The target is a GlcG/HbpS family heme-binding protein from Pseudomonadota.

Target sequence: MTYALDSSIAQKLIVCATGMAASEYARPICVAICDDNGFLVAFLREPKSPIRSIAIAQSKAYTAARMSVETAAFHERLLQERLQLGDFCDECLTSLPGGAPVHHHDGRVIGAIGVSGLTADQDQTIATGVSREWSRKIVG

Starting minibinder sequence: DDDAYGSIFVIDPDASAEDLYQRFRDYLLAALAPDDDAGDLEEDADPHVDFFRRLQRFRFADA

Predicted complex (target, then binder):
């Protein structure tokens, strides 16, 4: 049975992400939360975040959900296997770091988060951190 | 406790694709900083709003 990520959870994930970005980097971001099919559940554009981050954050969440991996790991896979994004026949995918799957307490992927607006490494740090904080709360 | 409640766009799962497109576009326009160029979000040509439409395409596609 697939358990979709609801809007209440999605909003909590967004608040967590903005808190991390504000405390560590003090720069505005876009955050996208999608379900396990990659369909958007919630989205935030902080004022003055780059306009390009609107699409990028969504694509990162989509990719993390559809590939069930952090987009940083997907990026490394493309390099290691000498693949291109087009090989996957899905124009919505990105290899940009900053996406992470979100897990149910039983380990299943229930959705994903995408973060954009900082450096790729910083975006990934936030996305991974939010996912880990959520898992910590449900494991406890 | 601040204005975070009014700044998050939440997808209505029962809305049509066109309704979600218009609501998301309205949200992005409302979220622009005062000195952002709102003209970048032209109705039919904005690639960022069009990208949202592509991501939702399979959700609303009837086979």
């Amino acid at each position: 049975m697939t358990y979709a990520l609801d809007s209440s959870i999605a909003q909590k994930l967004i608040v967590c992400a903005t808190g991390m970005a504000a405390s560590e980097y003090a720069r505005p971001i876009c955050v996208a939360i999608c379900d396990d099919n990659g369909f958007l559940v919630a989205f935030l554009r902080e004022p003055k975040s780059p306009i390009r981050s609107i699409a990028i954050a969504q694509s990162k969440a989509y990719t993390a959900a559809r590939m069930s991996v952090e987009t940083a790991a997907f990026h490394e896979r493309l390099l290691q296997e000498r693949l291109q994004l087009g090989d996957f026949c899905d124009e919505c995918l990105t290899s940009l770091p900053g996406g992470a799957p979100v897990h149910h307490h039983d380990g299943r992927v229930i959705g994903a988060i995408g973060v954009s607006g900082l450096t790729a490494d910083q975006d990934q740090t936030i996305a991974t951190g939010v996912s880990r904080e959520w898992s910590r709360k449900i494991v406890g | 406790d601040d204005d975070a409640y009014g700044s998050i766009f939440v997808i209505d799962p029962d809305a049509s694709a066109e309704d979600l497109y218009q609501r998301f576009r309205d949200y992005l326009l409302a979220a622009l900083a005062p000195d952002d160029d709102a003209g970048d979000l032209e109705e039919d040509a904005d690639p960022h709003v069009d990208f949202f439409r592509r991501l939702q395409r399979f959700r609303f596609a009837d086979a």

All structures and outcomes here come from computational prediction, not from an assay.

The first candidate makes the edits D46E/Q56M/A63Q in the starting binder. Only Gln56, in helix 3, reaches the target, grazing its Phe39 and Leu40. Predicted effect: favorable for binding. Met56 settles against both, plausibly suiting these nonpolar residues better, while binder Asp35 replaces Asp36 as the salt-bridge partner of target Arg45. This becomes the template, the design each candidate is built from and compared with until one surpasses it.

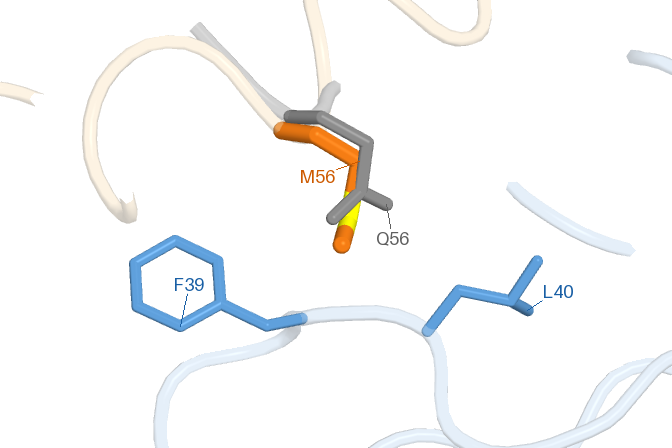
Q56M beside target Phe39 and Leu40, with the old side chain gray, the new one orange and target residues blue. Only one of the repeated predictions is pictured each time, with dashes for its possible hydrogen bonds; a bond that most other predictions lack is treated as absent in the text.

In D35S/F51W/F52W, the old aspartate holds target Arg45 and Lys48, and the phenylalanines cover target Ala55, Ser59, Cys92 and Leu40. The edits appear to impair predicted binding severely. Both tryptophans keep their predecessors' partners, but Ser35 loses the salt bridge and hydrogen bond. That loss or the added bulk could be responsible.

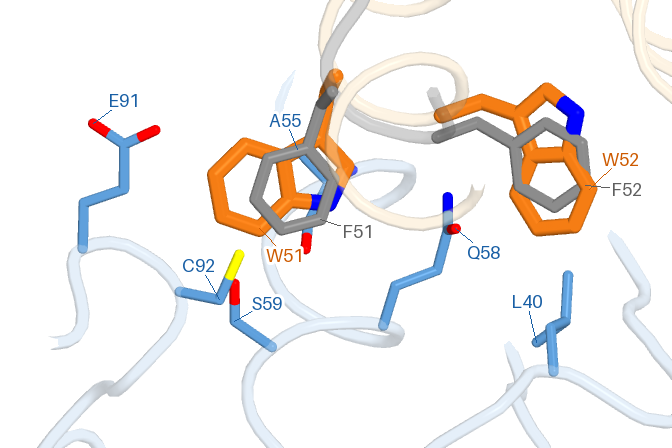
F51W/F52W with target Leu40, Ala55, Gln58, Ser59 and Cys92.

F9W/D37Y/F51M replaces Phe9, backbone-paired with target Phe43, along with contact-free Asp37 and, again, Phe51. The model suggests a binder about as potent as the template. Trp9 keeps the pairing and spreads across target Leu40 through Phe43, Tyr37 finds target Ile51, and Met51 meets target Ala55 and Gln58. Packing lost elsewhere may offset these gains.

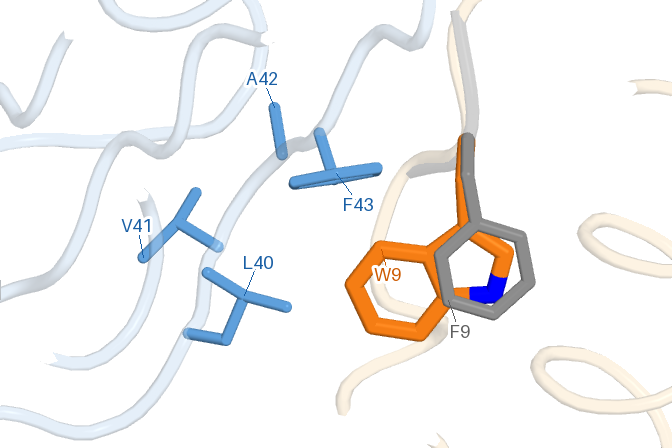
F9W alongside target Leu40, Val41, Ala42 and Phe43.

F9V/I11G/L55Y changes the loop residues paired with target Phe43 and Val41, plus Leu55, which rests on target Gln58 and Tyr62. Predicted effect: unfavorable for binding. The binder shifts, Val9 loses its backbone bond, and Tyr55 meets target Cys92 instead. Gly11 keeps only its backbone bond, so the smaller side chains probably anchor the loop less well.

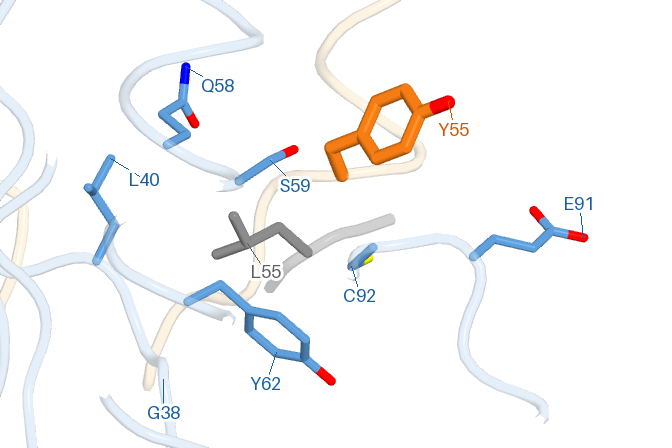
L55Y amid target Gln58, Tyr62, Glu91 and Cys92.

In Y5H/Y27I/D44F, the main contact belongs to Tyr27 in helix 2, which lies against target Phe43 and hydrogen-bonds to the target's Arg45 backbone. The edits appear to weaken modelled binding. Ile27, with neither ring nor hydroxyl, makes no lasting contact, a loss that likely outweighs Phe44's new packing against target Ile51 and Ile54.

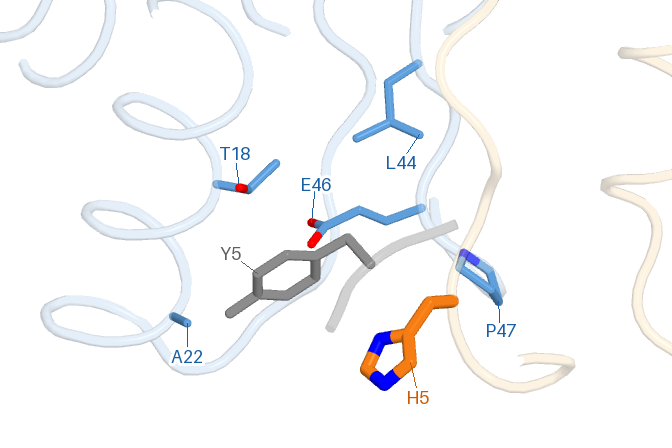
Y5H near target Leu44, Glu46 and Pro47.

F9G/F51Y/R59K alters side chains lying on target Phe43, the Ala55 region and Phe39, respectively. It may render the binder less potent, the model suggests. Tyr51 adds hydrogen bonds to target Ser59 and the Cys92 backbone, and Lys59 keeps its partner. Gly9 retains backbone pairing but has no ring to bury, a plausible cost.

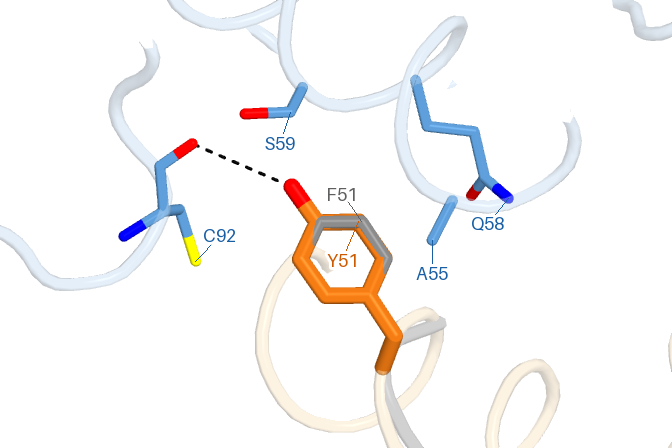
F51Y facing target Ala55, Gln58, Ser59 and Cys92.

Before I11V/P34E/F58E, Ile11 sits on target Leu40 and Val41, Pro34 skims target Lys48, and Phe58 leans on target Phe39. The edits appear to improve predicted binding greatly. Val11 preserves its contacts, Glu34 meets target Pro47, and Glu58 keeps its packing while adding a salt bridge to target Arg66. Binder Asp36 also pairs with target Lys48. Better charge matching is a likely reason, and all three edits enter the template.

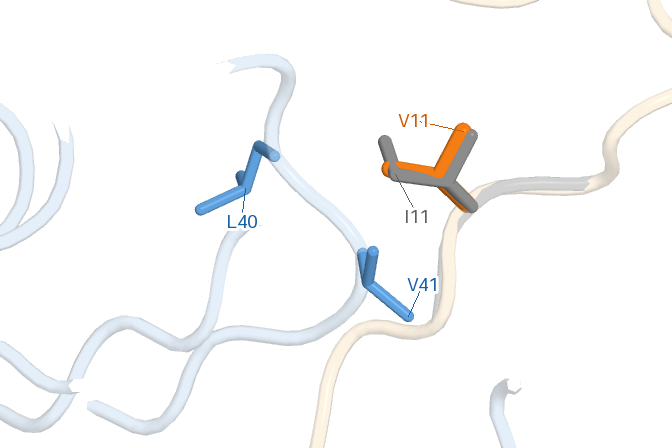
I11V beside target Leu40 and Val41.

F9Y/V10Q/L28V changes residues resting on target Phe43, Gln11 and Ile54, respectively. Computed effect: unfavorable for binding. Tyr9 keeps its pairing and Gln10 gains a hydrogen bond to target Gln11, but Val28 scarcely reaches target Ile54. The shorter side chain may leave this hydrophobic spot poorly covered.

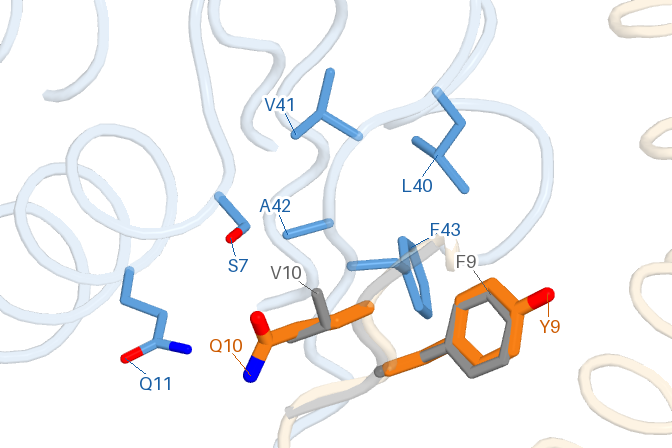
F9Y/V10Q with target Gln11, Leu40 and Phe43.

V11L/Y27D/R59V replaces the binder's contacts with target Leu40 and Val41, Phe43 and Arg45, and Phe39. The binder is predicted to be far less potent. The model cannot place it reliably, so no new contacts can be read, though a carboxylate would plausibly sit poorly against target Phe43.

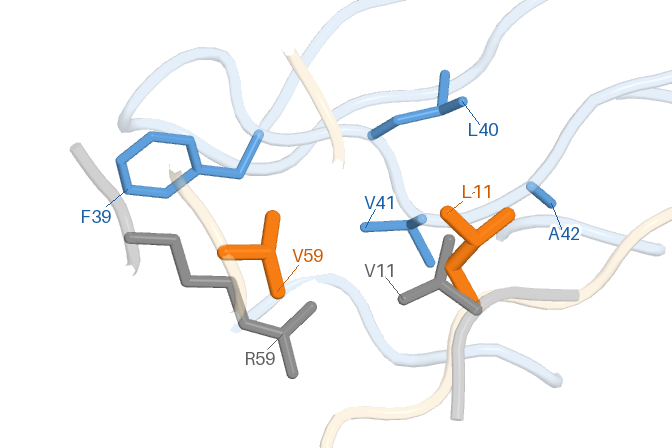
V11L/R59V near target Phe39, Leu40, Val41 and Ala42.

D36G/V49T/E58F edits the acids paired with target Lys48 and Arg66, plus Val49, which has no regular partner. Predicted effect: unfavorable for binding. Phe58 still covers target Phe39, but both salt bridges vanish, suggesting that packing alone does not replace charge pairing here.

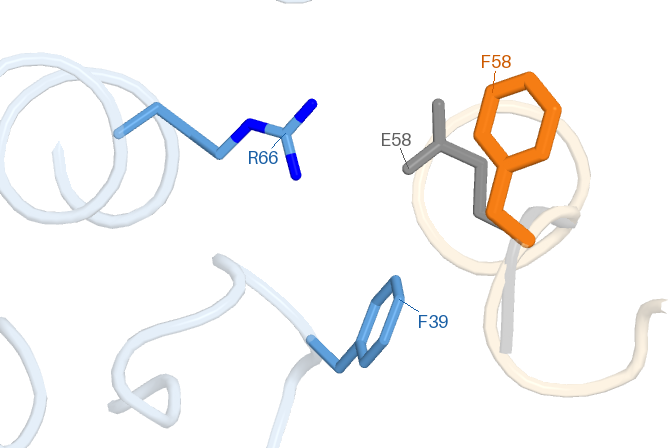
E58F with target Phe39 and Arg66.

D2K/A4V/S7R falls in helix 1, where Ser7 brushes target Phe43 and Leu44 and the other two make no lasting contact. It appears to improve modelled binding. Val4 reaches target Val15, Arg7 lies along target Leu44 and Pro47, and binder Tyr5 now engages target Gln11 and Val15. Larger side chains seem to bring this helix into the interface. The candidate becomes the template.

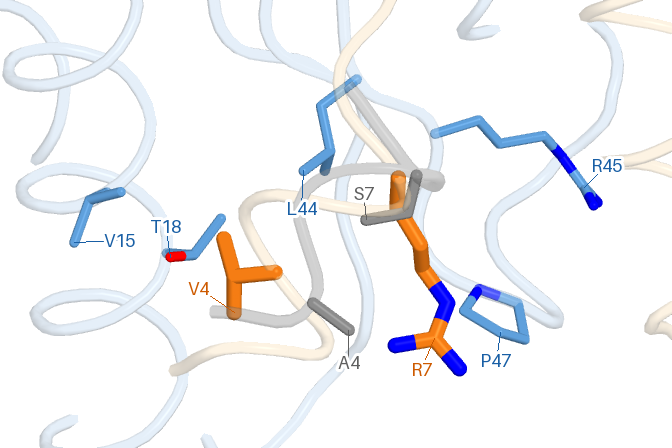
A4V/S7R beside target Val15, Leu44 and Pro47.

D3S/Y5E/H48D replaces contact-free Asp3, the newly engaged Tyr5, and His48, which nestles among target Ile51, Arg52, Ile54 and Ala55 and hydrogen-bonds to the Ile51 backbone. It may lower the binder's predicted potency. Glu5 keeps only target Val15, and Asp48 merely grazes target Ala55, probably too short and charged for this largely nonpolar site.

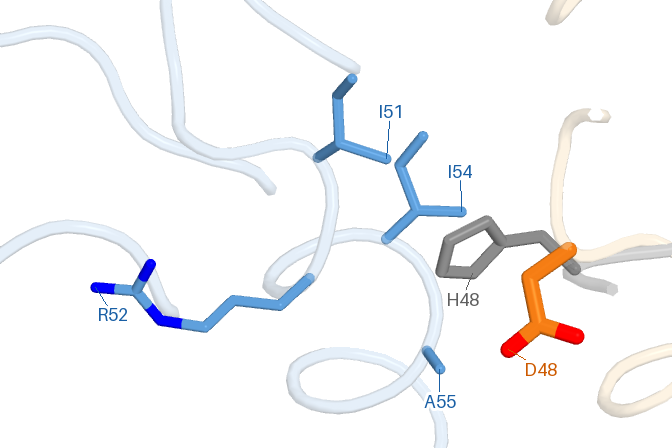
H48D among target Ile51, Arg52, Ile54 and Ala55.

L32D/D44W/H48M changes three neighbors of target Ile51, with Leu32 also touching target Arg45. Modelled effect: unfavorable for binding. Asp32 forms a salt bridge with that arginine and Trp44 covers target Ile51 and Ile54. Yet Met48 lacks histidine's hydrogen bond and binder Ala31 releases target Arg45, losses that may outweigh the gains.

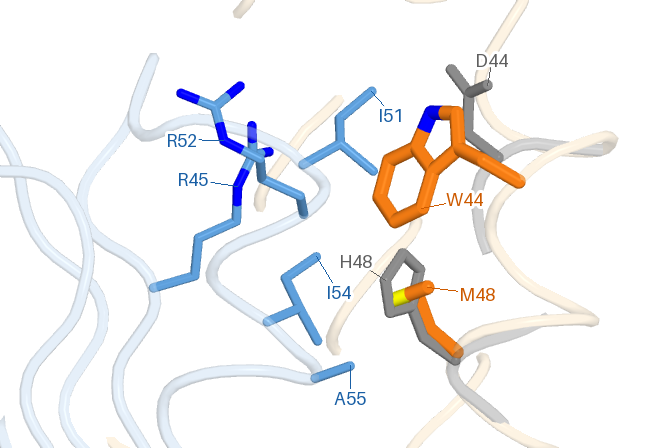
D44W/H48M near target Ile51, Ile54 and Ala55.

D1G/E18D/D62N involves only residues without a persistent target partner. It appears to leave predicted binding essentially unchanged. The replacements find no partners either, which likely explains the result, and the template stands.

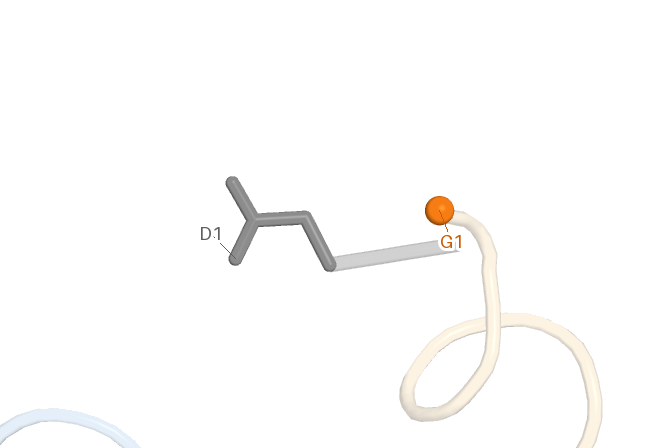
D1G, with the old binder overlaid on the new pose and no target residue near enough to draw.

F24H/D44I/F52N replaces side chains on target Phe43, Ile51 and Leu40, respectively. It may render the binder much less potent, according to the model. Ile44 keeps its contact, but His24 and Asn52 only skim the surface. Smaller polar groups probably cannot bury this hydrophobic patch as phenylalanines do.

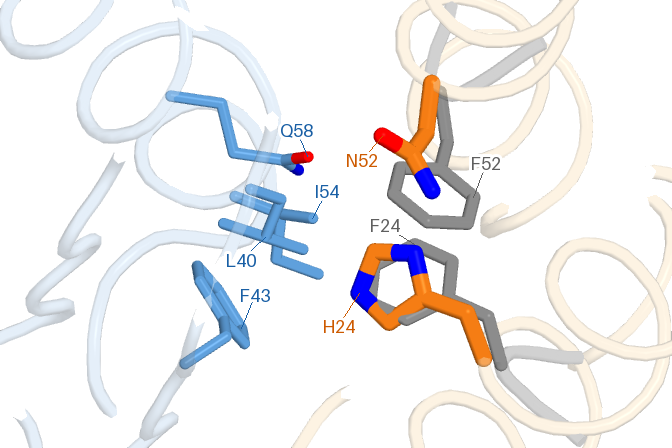
F24H/F52N with target Leu40, Phe43, Ile54 and Gln58.

In R7I/F24L/L28Y, Arg7 starts against target Leu44 and Pro47, Phe24 against target Phe43, and Leu28 against target Ile54. Predicted effect: strongly unfavorable for binding. No dependable arrangement of the complex emerges, so contacts cannot explain the drop.

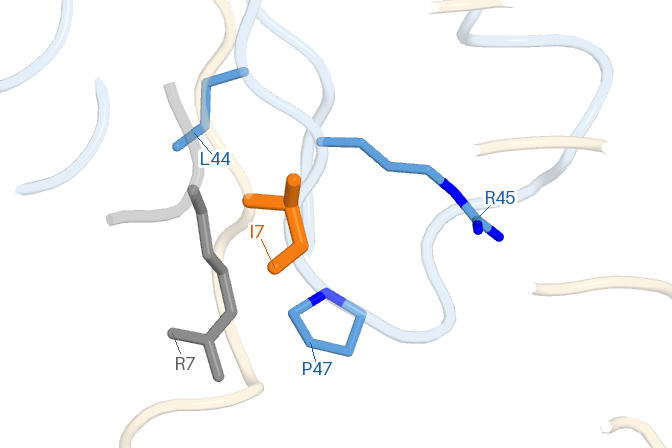
R7I near target Leu44, Arg45 and Pro47.

Y5Q/L32Y/D35I edits Tyr5, on target Gln11 and Val15, and two residues holding target Arg45. It appears to impair computed binding sharply. Gln5 and Tyr32 make only glancing contact, while Ile35 touches target Pro47 and Lys48 but forms no salt bridge. Binder Arg7 loses its packing too, suggesting that this whole edge loosens.

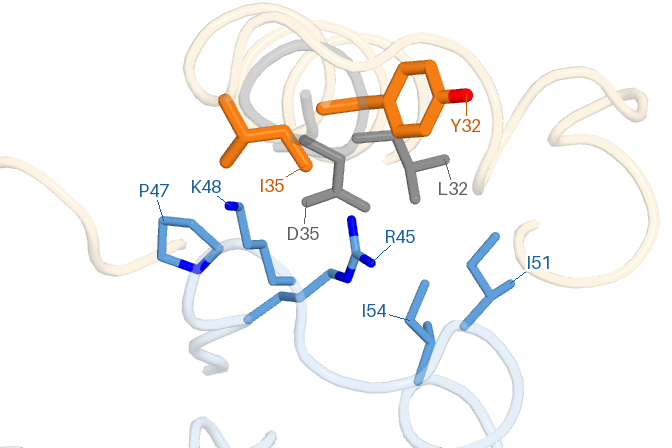
L32Y/D35I around target Arg45, Pro47, Lys48 and Ile51.

V11Y/D44Y/M56Y replaces Val11 and Met56, which share target Leu40, and Asp44, on target Ile51. The binder is expected to be far less potent. Tyr44 and Tyr56 keep their packing, the latter adding a hydrogen bond, but Tyr11 loses target Leu40. Crowding is possible, though the contacts hardly explain so large a drop.

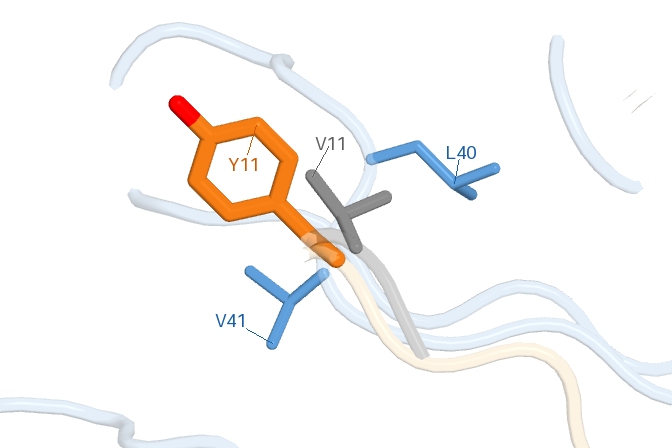
V11Y beside target Leu40 and Val41.

Y5D/E34D/E58F changes Tyr5 again, together with the glutamates at target Pro47 and Arg66. Predicted effect: unfavorable for binding. Asp5 hardly reaches target Val15, Asp34 disengages, and Phe58 cannot form the salt bridge. Both candidates restoring Phe58 fare worse, which supports a role for glutamate there without isolating it.

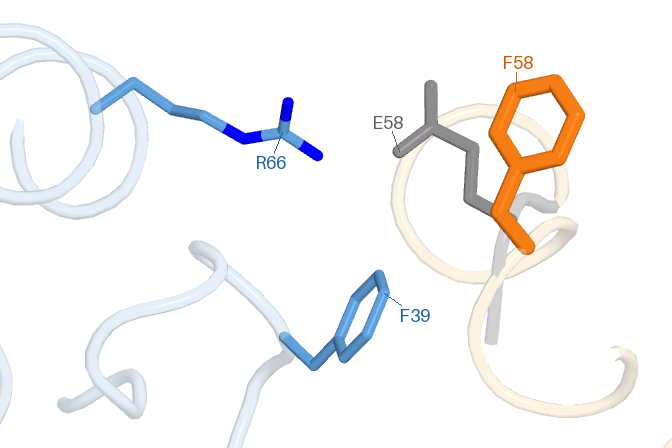
E58F next to target Phe39 and Arg66.

The best design overall combines D46E/Q56M/A63Q, I11V/P34E/F58E and D2K/A4V/S7R. It is predicted to bind far better than the start, with a confidently modelled interface.

Final sequence: DKDVYGRIFVVDPDASAEDLYQRFRDYLLAALAEDDDAGDLEEDAEPHVDFFRRLMRERFADQ

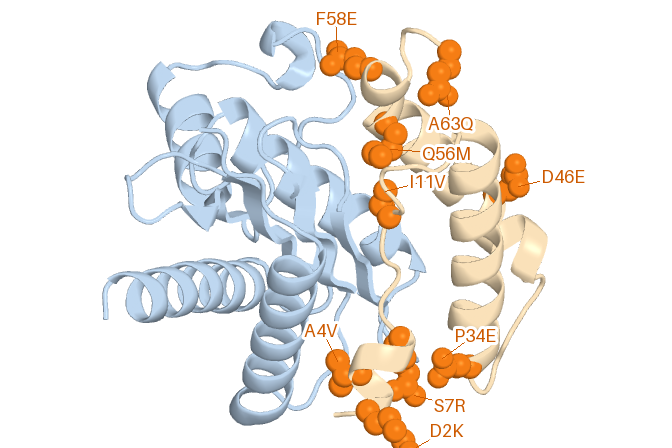
The final complex, with the target pale blue, the binder pale orange and side chains that differ from the start as orange spheres.

Because edits come in groups, each position's role is an inference. The predictions favor a binder that pairs its backbone with the target's Val41–Phe43 strand and covers the surrounding hydrophobic surface. On the binder, that means an aromatic residue at 9, compact valine at 11, phenylalanines at 24 and 52, tyrosine at 27 and methionine at 56. Binder Leu28, Leu32, His48, Phe51 and Leu55 cover the target's helical stretch from Ile51 to Tyr62, while binder Val4, Tyr5 and Arg7 extend the packing. Acids at binder positions 35, 36 and 58 suit target Arg45, Lys48 and Arg66.

The predictions disfavor removing those charge pairs, putting small or polar side chains in place of the central aromatics, replacing His48, or introducing tyrosine at 11, 28 or 32. An extra hydrogen bond seldom appears to make up for lost packing.